Side-chain swaps in a nanobody against Neisseria excinuclease ABC subunit A

The target is excinuclease ABC subunit A from Neisseria, possibly a single domain of it: MGEGRKINNKGKNEAYMCSASAALNSKEAHEVLNPAIKVSYGSTGNQTLVSRQVANAVRKTPDETCQRAFLSAVKRFQSSAVKQNAKSVRLVSYFDKQTKGGSEYECHIGTWNSRVVLKGSLH

The starting binder is a nanobody (VHH) of 122 residues: QVQLVESGGGVVQPGRSLRLSCAASGFTDDTLLIGWYRQAPGKQRELVASIEIIFGDTNYADSVKGRFTISRDNSKNTMYLQMNSLKPEDTAVYYCATLTDNERSGGFYDHWGQGTQVTVSS

Predicted starting complex, target first:
Amino acid sequence: MGEGRKINNKGKNEAYMCSASAALNSKEAHEVLNPAIKVSYGSTGNQTLVSRQVANAVRKTPDETCQRAFLSAVKRFQSSAVKQNAKSVRLVSYFDKQTKGGSEYECHIGTWNSRVVLKGSLH
Amino acid sequence: QVQLVESGGGVVQPGRSLRLSCAASGFTDDTLLIGWYRQAPGKQRELVASIEIIFGDTNYADSVKGRFTISRDNSKNTMYLQMNSLKPEDTAVYYCATLTDNERSGGFYDHWGQGTQVTVSS
């Protein structure tokens, strides 16, 4: 688990702020991410893409489902980097079209799925 | 641009099996989840089974656990629902659906097939 903390959400989904570094340094990240594409979190370059990802939430802790959704988004950015012959990606949180800098990502958990939205640039 | 076509429905006796197929014109890089929904007359559409694309995790409604299996054939852009030990309560129109990377989706499936009828009766 990262250093995630629950935030107020009056909708039907619970919301959390989670540690990007905890997810990126996790055992699961080492298993699924492409080591050839460097990932930096906290700021982006000028030309950005957005990735919205989900993960199965049923019978998972908030940490588990949020980390999966985050890593899925990172993986999608790494795939884009490969297609563009880039060697790194720079990512930030972008939930509800709001850039939130720093070391956290925002995760919303519904009945079946968690959701994470990242914005990123390829380098 | 994704088009989904279900097949494999029919009329069967209780206890028998059916295999539903969902052929896609092309799952795209922005496909996040694939699932099967069903809707019985007079009832709301309900999620039956889902599979996430990146990690391959599956989930099932309690009413079908142990009887239904969702799977994919990546080489054919096809998803399946194996339905064993069918019961009259499984009678419904079954829909294949996808959730794509779409800021308006809010976590709700946004592409649907036309449905295939499954009827379980003696």
């Amino acid at each position: 688990m990262g250093e995630g903390r629950k935030i107020n959400n009056k909708g039907k989904n619970e919301a959390y702020m989670c540690s990007a570094s905890a997810a990126l340094n996790s055992k699961e990240a080492h298993e699924v991410l492409n080591p050839a594409i460097k990932v930096s979190y906290g700021s982006t370059g000028n030309q950005t893409l957005v990735s919205r990802q989900v993960a199965n939430a049923v019978r998972k802790t908030p940490d588990e489902t949020c980390q999966r959704a985050f890593l899925s988004a990172v993986k999608r950015f790494q795939s884009s980097a490969v297609k563009q012959n880039a060697k790194s990606v720079r990512l930030v949180s972008y939930f509800d079209k709001q850039t939130k800098g720093g070391s956290e990502y925002e995760c919303h958990i519904g009945t079946w799925n968690s959701r994470v939205v990242l914005k990123g640039s390829l380098h | 641009q994704v088009q989904l076509v279900e097949s494999g429905g029919g009329v069967v006796q209780p206890g028998r099996s059916l295999r539903l197929s969902c052929a896609a014109s092309g799952f795209t890089d922005d496909t996040l989840l694939i699932g099967w929904y069903r809707q019985a007359p007079g009832k709301q559409r309900e999620l039956v089974a889902s599979i996430e694309i990146i990690f391959g995790d599956t989930n099932y409604a309690d009413s079908v656990k142990g009887r239904f299996t969702i799977s994919r054939d990546n080489s054919k852009n096809t998803m399946y629902l194996q339905m064993n030990s069918l019961k009259p309560e499984d009678t419904a129109v079954y829909y294949c659906a996808t959730l794509t990377d779409n800021e308006r989706s809010g976590g709700f499936y946004d592409h649907w097939g036309q449905g295939t009828q499954v009827t379980v009766s003696s």

The site spans target strands carrying R52, Q53, V54 and R115, helices carrying V32 and the stretch from R68 to R76, and loops carrying R59, K97 and W112. It mixes positive charges with exposed hydrophobic side chains. The nanobody meets it with all three binding loops (CDR1, CDR2 and CDR3) and part of its framework.

All structures and outcomes here are computed, and none has been checked by experiment. Numbering runs sequentially along each chain and follows no antibody scheme. Each variant is made from, and compared with, the best design so far, called the parent.

1. Swapping N to F at position 59, in CDR2, is predicted to weaken binding. The parent's N59 rests against target V58 and W112, seemingly good company for an aromatic ring. The variant has no reliable modelled placement, however, so its contacts cannot explain the loss. The parent keeps N59.

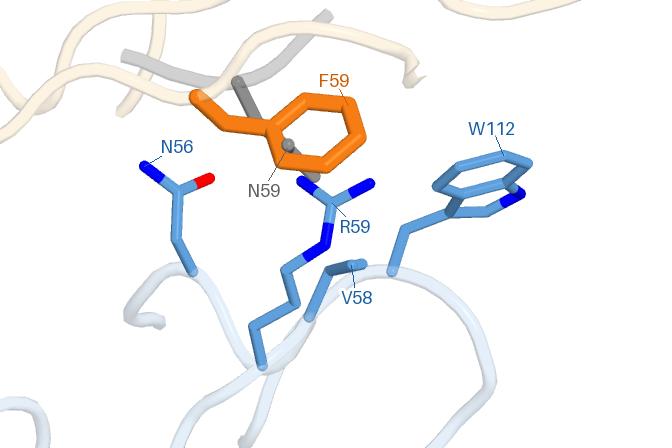
N to F at position 59 beside target N56, V58, R59 and W112, with the old side chain gray, the new one orange and target residues blue. In every panel, a dashed line is a polar contact in that particular model; the text follows the consensus of the predictions, so the two can differ.

2. With G to D at position 106, in CDR3, predicted affinity stays about the same. Both residues only graze target R115, so the added negative charge finds no salt bridge. Binder N102 gains a backbone hydrogen bond to target R52 without evident benefit, and the swap is dropped.

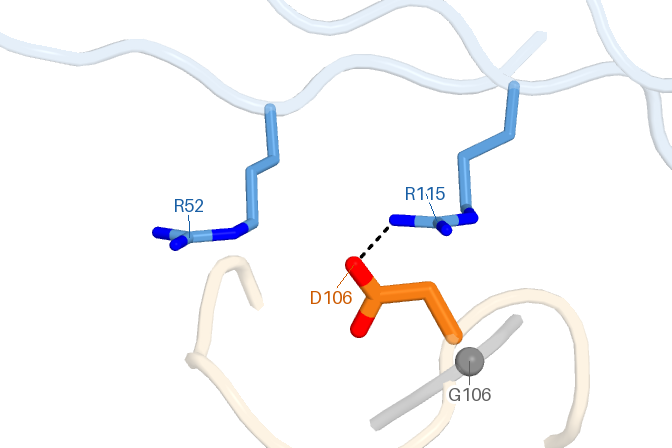
G to D at position 106, with target R52 and R115.

3. Two swaps, L to I at position 32 and R to D at position 104, leave the modelled interaction essentially unchanged. In CDR1, isoleucine lies against target Q53 and V54 as leucine does. Binder position 104 has no lasting contact in either form, which may be why reversing its charge is tolerated. Neither swap is kept.

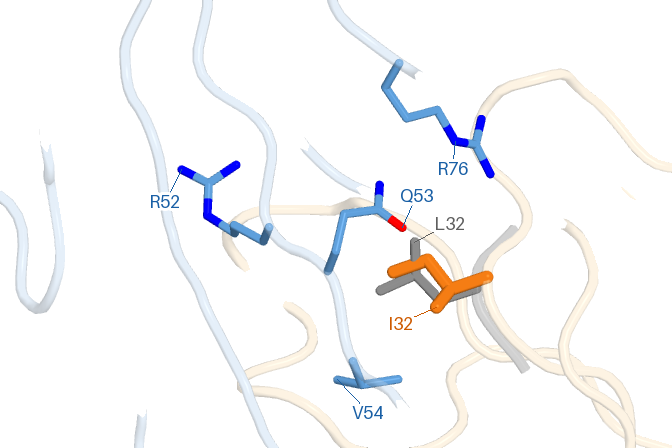
L to I at position 32, with target R52, Q53, V54 and R76.

4. Changing L to S at position 33, in CDR1, makes little difference to expected affinity. Leucine sits against target V54, whereas the small, polar serine hardly reaches it. This suggests that the leucine contact contributes little on balance. The parent stands.

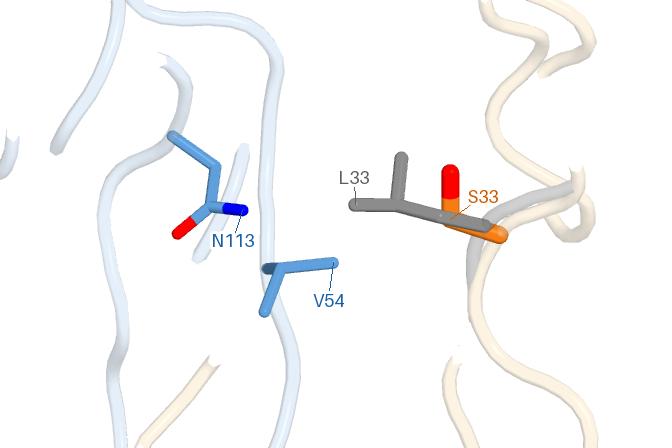
L to S at position 33, with target V54 and N113.

5. The pairing of T to I at position 31 with L to I at position 32 is expected to enhance affinity. CDR1 changes its hold on target R76: backbone hydrogen bonds from binder positions 29 and 31 disappear, while binder D30 settles against the arginine in a salt bridge. Binder I32 keeps target Q53 but leaves V54. Also lost are the salt bridge from binder D29 to target K83 and the hydrogen bond from binder E52 to the backbone of target N56. The new charge pair may outweigh these losses, though neither swap can be credited alone. This variant becomes the parent.

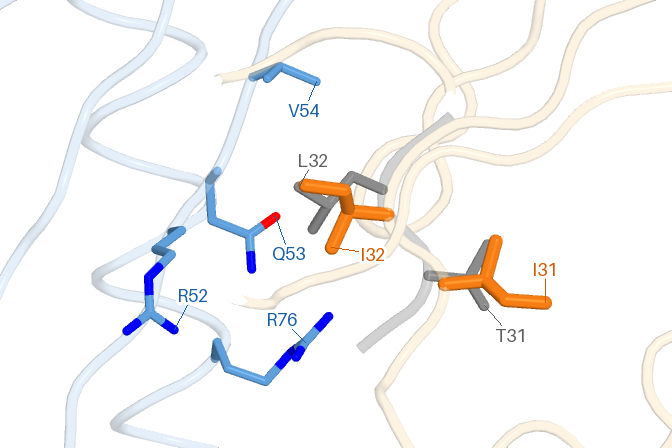
T to I at position 31 and L to I at position 32, with target R52, Q53, V54 and R76.

6. After a swap of L to A at position 33, the modelled interaction gets stronger. Alanine only brushes target V54. Binder N59 trades its contact with target V58 for a hydrogen bond to N56, and binder D57 loses its salt bridge to target K60. Removing bulk may let the loops settle differently. Serine brought no gain here on the earlier parent, so polarity or the neighboring swaps may matter too. A33 is carried forward.

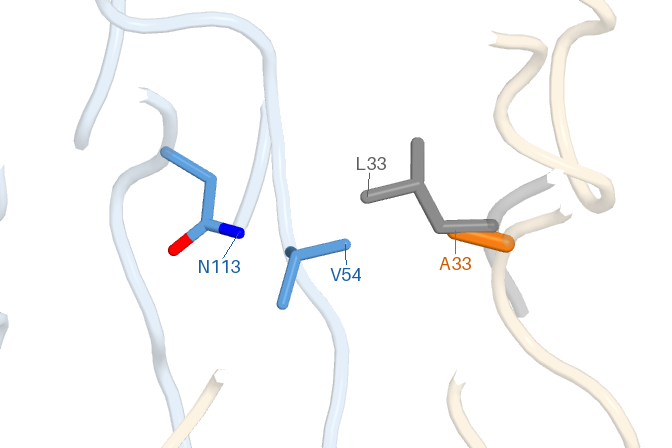
L to A at position 33, with target V54 and N113.

7. A change of G to Y at position 106 is expected to reduce affinity. In this parent the glycine makes a backbone hydrogen bond to target R115. Tyrosine replaces that bond with packing against target F95 and R115, and binder D101 gains a salt bridge to target R76. The added contacts apparently fail to repay the lost bond or the cost of fitting a ring into the loop. G106 stays.

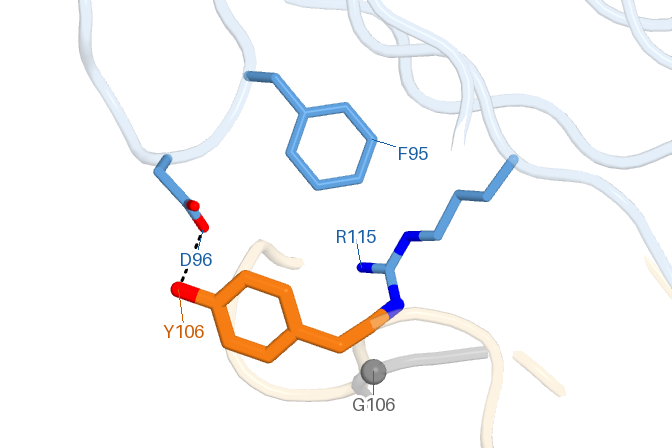
G to Y at position 106, with target F95, D96 and R115.

8. Swapping F to I at position 55, in CDR2, is predicted to weaken binding sharply. The phenylalanine lies among the target's helical residues V32, R68, L71, S72 and K75. Isoleucine still reaches all but K75. Binder D57 moves against target R68, and binder D101 engages target R76 while losing its hydrogen bond to the R52 backbone. Hydrophobicity alone seems insufficient, as a broad, flat ring probably fills this patch better than a branched chain. The swap is discarded.

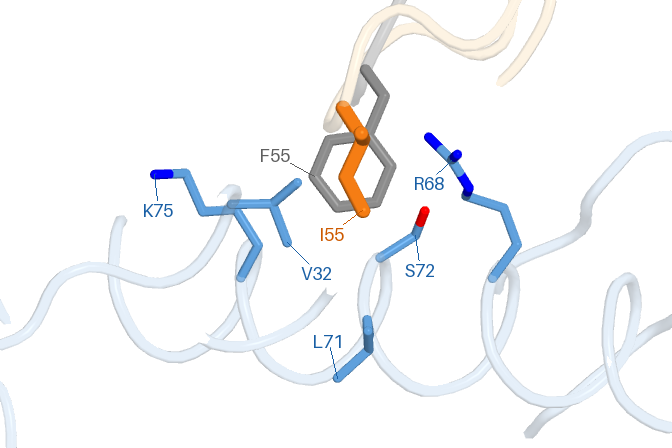
F to I at position 55, with target V32, R68, L71, S72 and K75.

9. With E to D at position 52, also in CDR2, the modelled interaction gets much weaker. The parent's glutamate hydrogen-bonds to target S72. Aspartate has the same charge but is one carbon shorter, and merely skims target V54, A55 and N56. Binder F55 loses target K75 and binder N59 loses its bond to target N56, although binder D57 and N59 gain other contacts. Reach seems to matter here, and E52 is retained.

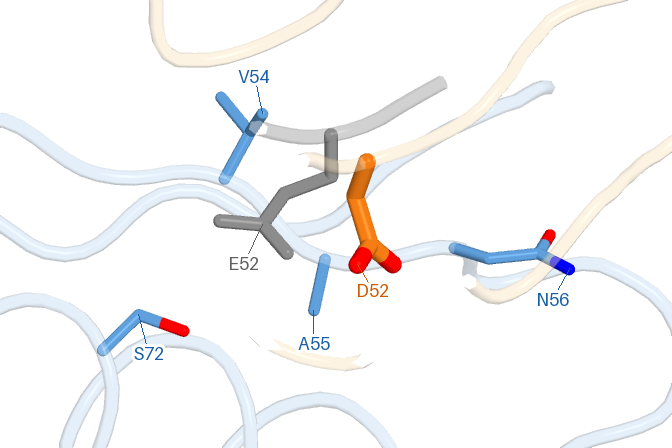
E to D at position 52, with target V54, A55, N56 and S72.

10. The swap of F to V at position 55 is expected to reduce affinity greatly. No dependable binding arrangement emerges, so there are no new contacts to inspect. Valine is smaller still than isoleucine, and the result fits the idea that the target's helical patch needs the ring's full surface. The parent keeps F55.

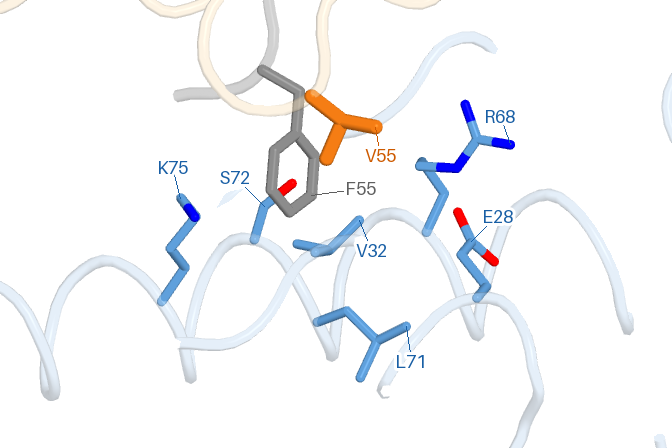
F to V at position 55, with target E28, V32, R68, L71, S72 and K75.

11. Changing N to E at position 102, in CDR3, is predicted to weaken binding. Neither side chain makes more than glancing contact with target R52, and the neighboring binder E103 loses its salt bridge to target K97. A third consecutive acid, between binder D101 and E103, may unsettle the loop through repulsion. The swap is left behind.

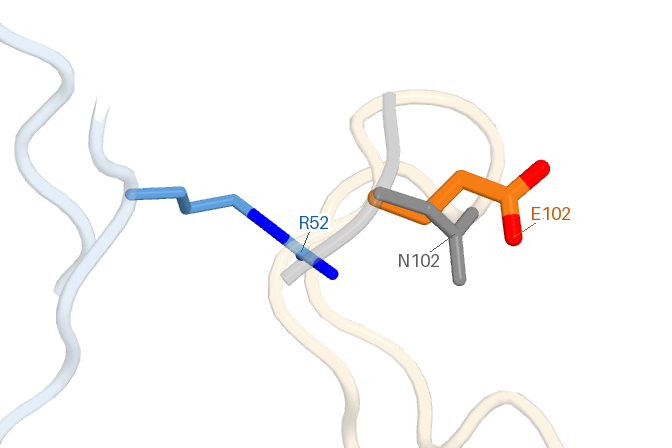
N to E at position 102, with target R52.

12. A swap of I to Q at position 32 makes the modelled interaction far weaker. Both residues lie against target Q53, so the local contact does not explain the drop. Farther away, binder F55 loses target K75, while binder D57 gains target K60 and binder N59 gains target V58 and W112. A hydrophobic residue may support the shape of CDR1 better than a polar amide does. I32 remains.

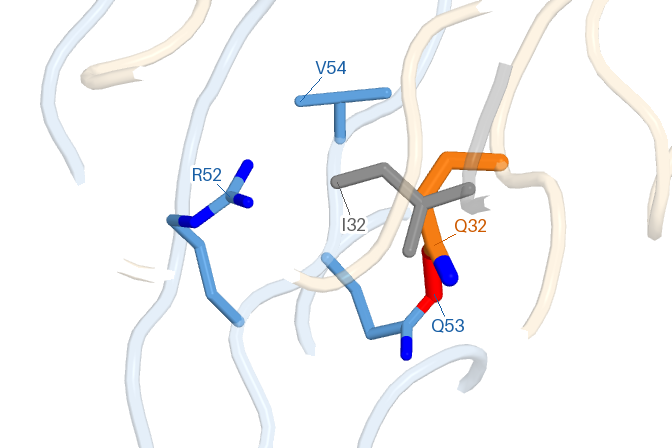
I to Q at position 32, with target R52, Q53 and V54.

13. Together, D to Q at position 101 and N to W at position 102 are expected to reduce affinity substantially. Binder D101 holds target R52 through packing, a salt bridge and a hydrogen bond to its backbone. Neutral glutamine keeps only the packing, and the tryptophan finds no stable partner. The nanobody shifts, separating its L99 from target V54 and its E103 from target K97. Losing the acid is a plausible cause, but the two effects cannot be separated here. Both swaps are dropped.

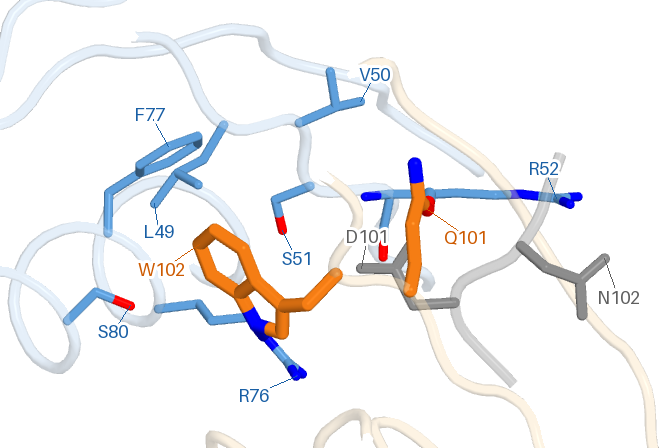
D to Q at position 101 and N to W at position 102, with target residues including S51, R52 and R76.

14. Swapping Y to F at position 109, in CDR3, is predicted to strengthen binding. Tyrosine has no persistent contact with the target, whereas phenylalanine nestles against target W112. Removing the hydroxyl probably lets the ring approach the tryptophan without burying a polar group. Binder N59 gives up its hydrogen bond to target N56, apparently an affordable loss. This variant is the new parent.

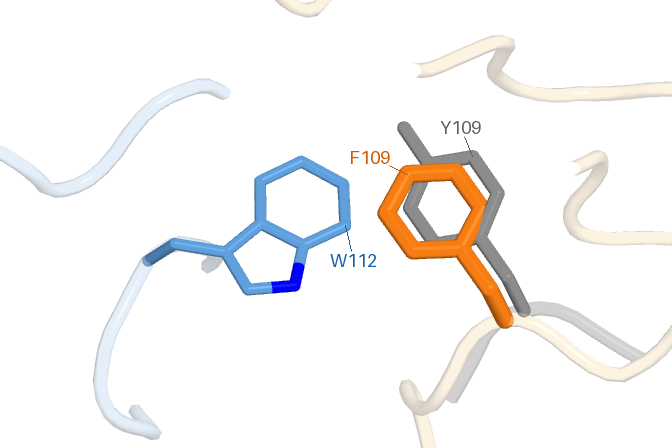
Y to F at position 109, with target W112.

15. On this parent, G to D at position 106 leaves expected affinity about level. The glycine only skirts target R115, and aspartate adds a backbone hydrogen bond to it but still no salt bridge. As in variant 2, an acid near an arginine proves tolerable without being useful. The parent is unchanged.

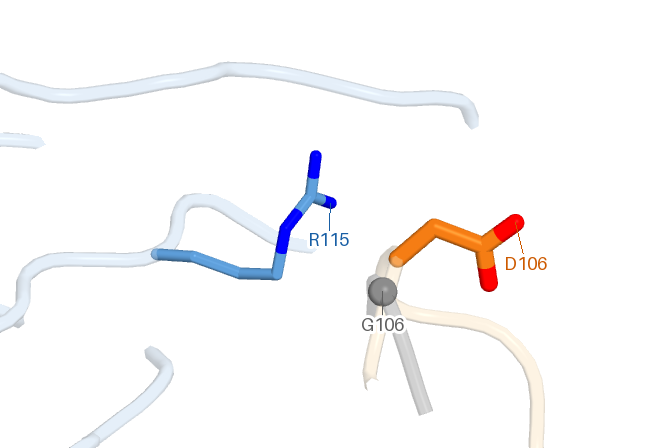
G to D at position 106, with target R115.

16. With A to V at position 33 and G to I at position 106, the modelled interaction gets much weaker. The new residues make only faint contact with target V54 and R115, respectively. In CDR2, I54 loses target Q53 and F55 loses target K75, while new polar links join binder D57 to target K60 and binder D101 to target S51. Either branched side chain could strain its loop, and the blame cannot be assigned to one. Neither is kept.

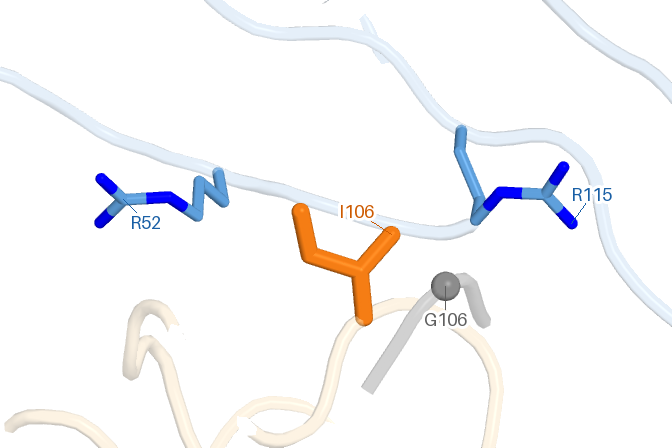
G to I at position 106, with target R52 and R115.

17. The swap of D to Y at position 101 is predicted to weaken binding severely. Tyrosine leans on target R52 and V117 but makes neither the aspartate's salt bridge nor its hydrogen bond. The nanobody moves: its D30 switches from target R76 to R52, its L47 leaves target W112, and its G107 loses a backbone bond to target N113. New contacts from binder R104 and F108 do not compensate, suggesting that D101 helps anchor the whole arrangement. The parent stands.

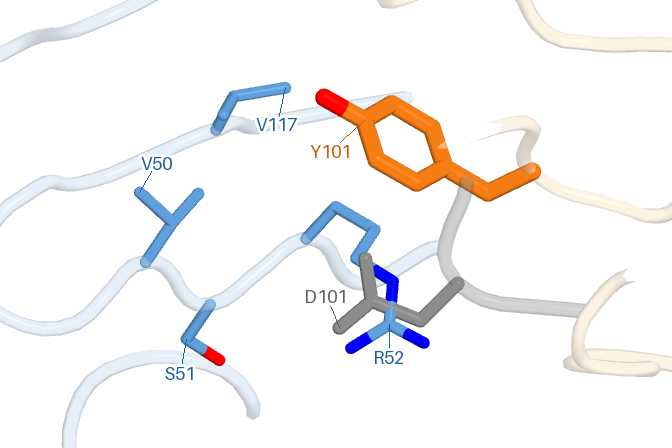
D to Y at position 101, with target V50, S51, R52 and V117.

The best design overall is variant 14: QVQLVESGGGVVQPGRSLRLSCAASGFTDDIIAIGWYRQAPGKQRELVASIEIIFGDTNYADSVKGRFTISRDNSKNTMYLQMNSLKPEDTAVYYCATLTDNERSGGFFDHWGQGTQVTVSS

It carries T to I at position 31, L to I at position 32, L to A at position 33 and Y to F at position 109. Its interface is modelled with confidence, and its predicted binding is far stronger than that of the starting nanobody.

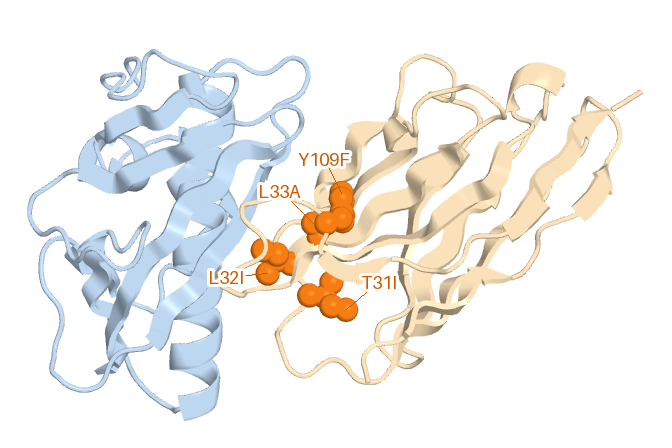
The whole final complex, with the target pale blue, the binder pale orange and side chains that differ from the start as orange spheres.

Against this target, the predictions favor well-placed acids around two aromatic contacts. Binder F55 covers the target's helical patch from V32 and R68 to K75, and binder F109 joins framework L47 against target W112. Among the acids, the variants most clearly support binder D101, which grips target R52, and the longer glutamate at binder position 52. Binder D30, D57, D62 and E103 pair with target R76, R68, R59 and K97, respectively, and binder I54 and L99 add hydrophobic packing, though no variant changes these residues. In CDR1, the favored combination is isoleucine at positions 31 and 32 followed by a small alanine at 33.

The predictions argue against smaller aliphatic residues at binder position 55, aspartate at 52, glutamine at 32, phenylalanine at 59, an extra acid at 102, a bulky ring at 106 and loss of the aspartate at 101. Extra contacts or negative charge alone do not ensure stronger predicted binding. The models favor side chains that fit their own spot while leaving the hold of binder F55 and D101 intact.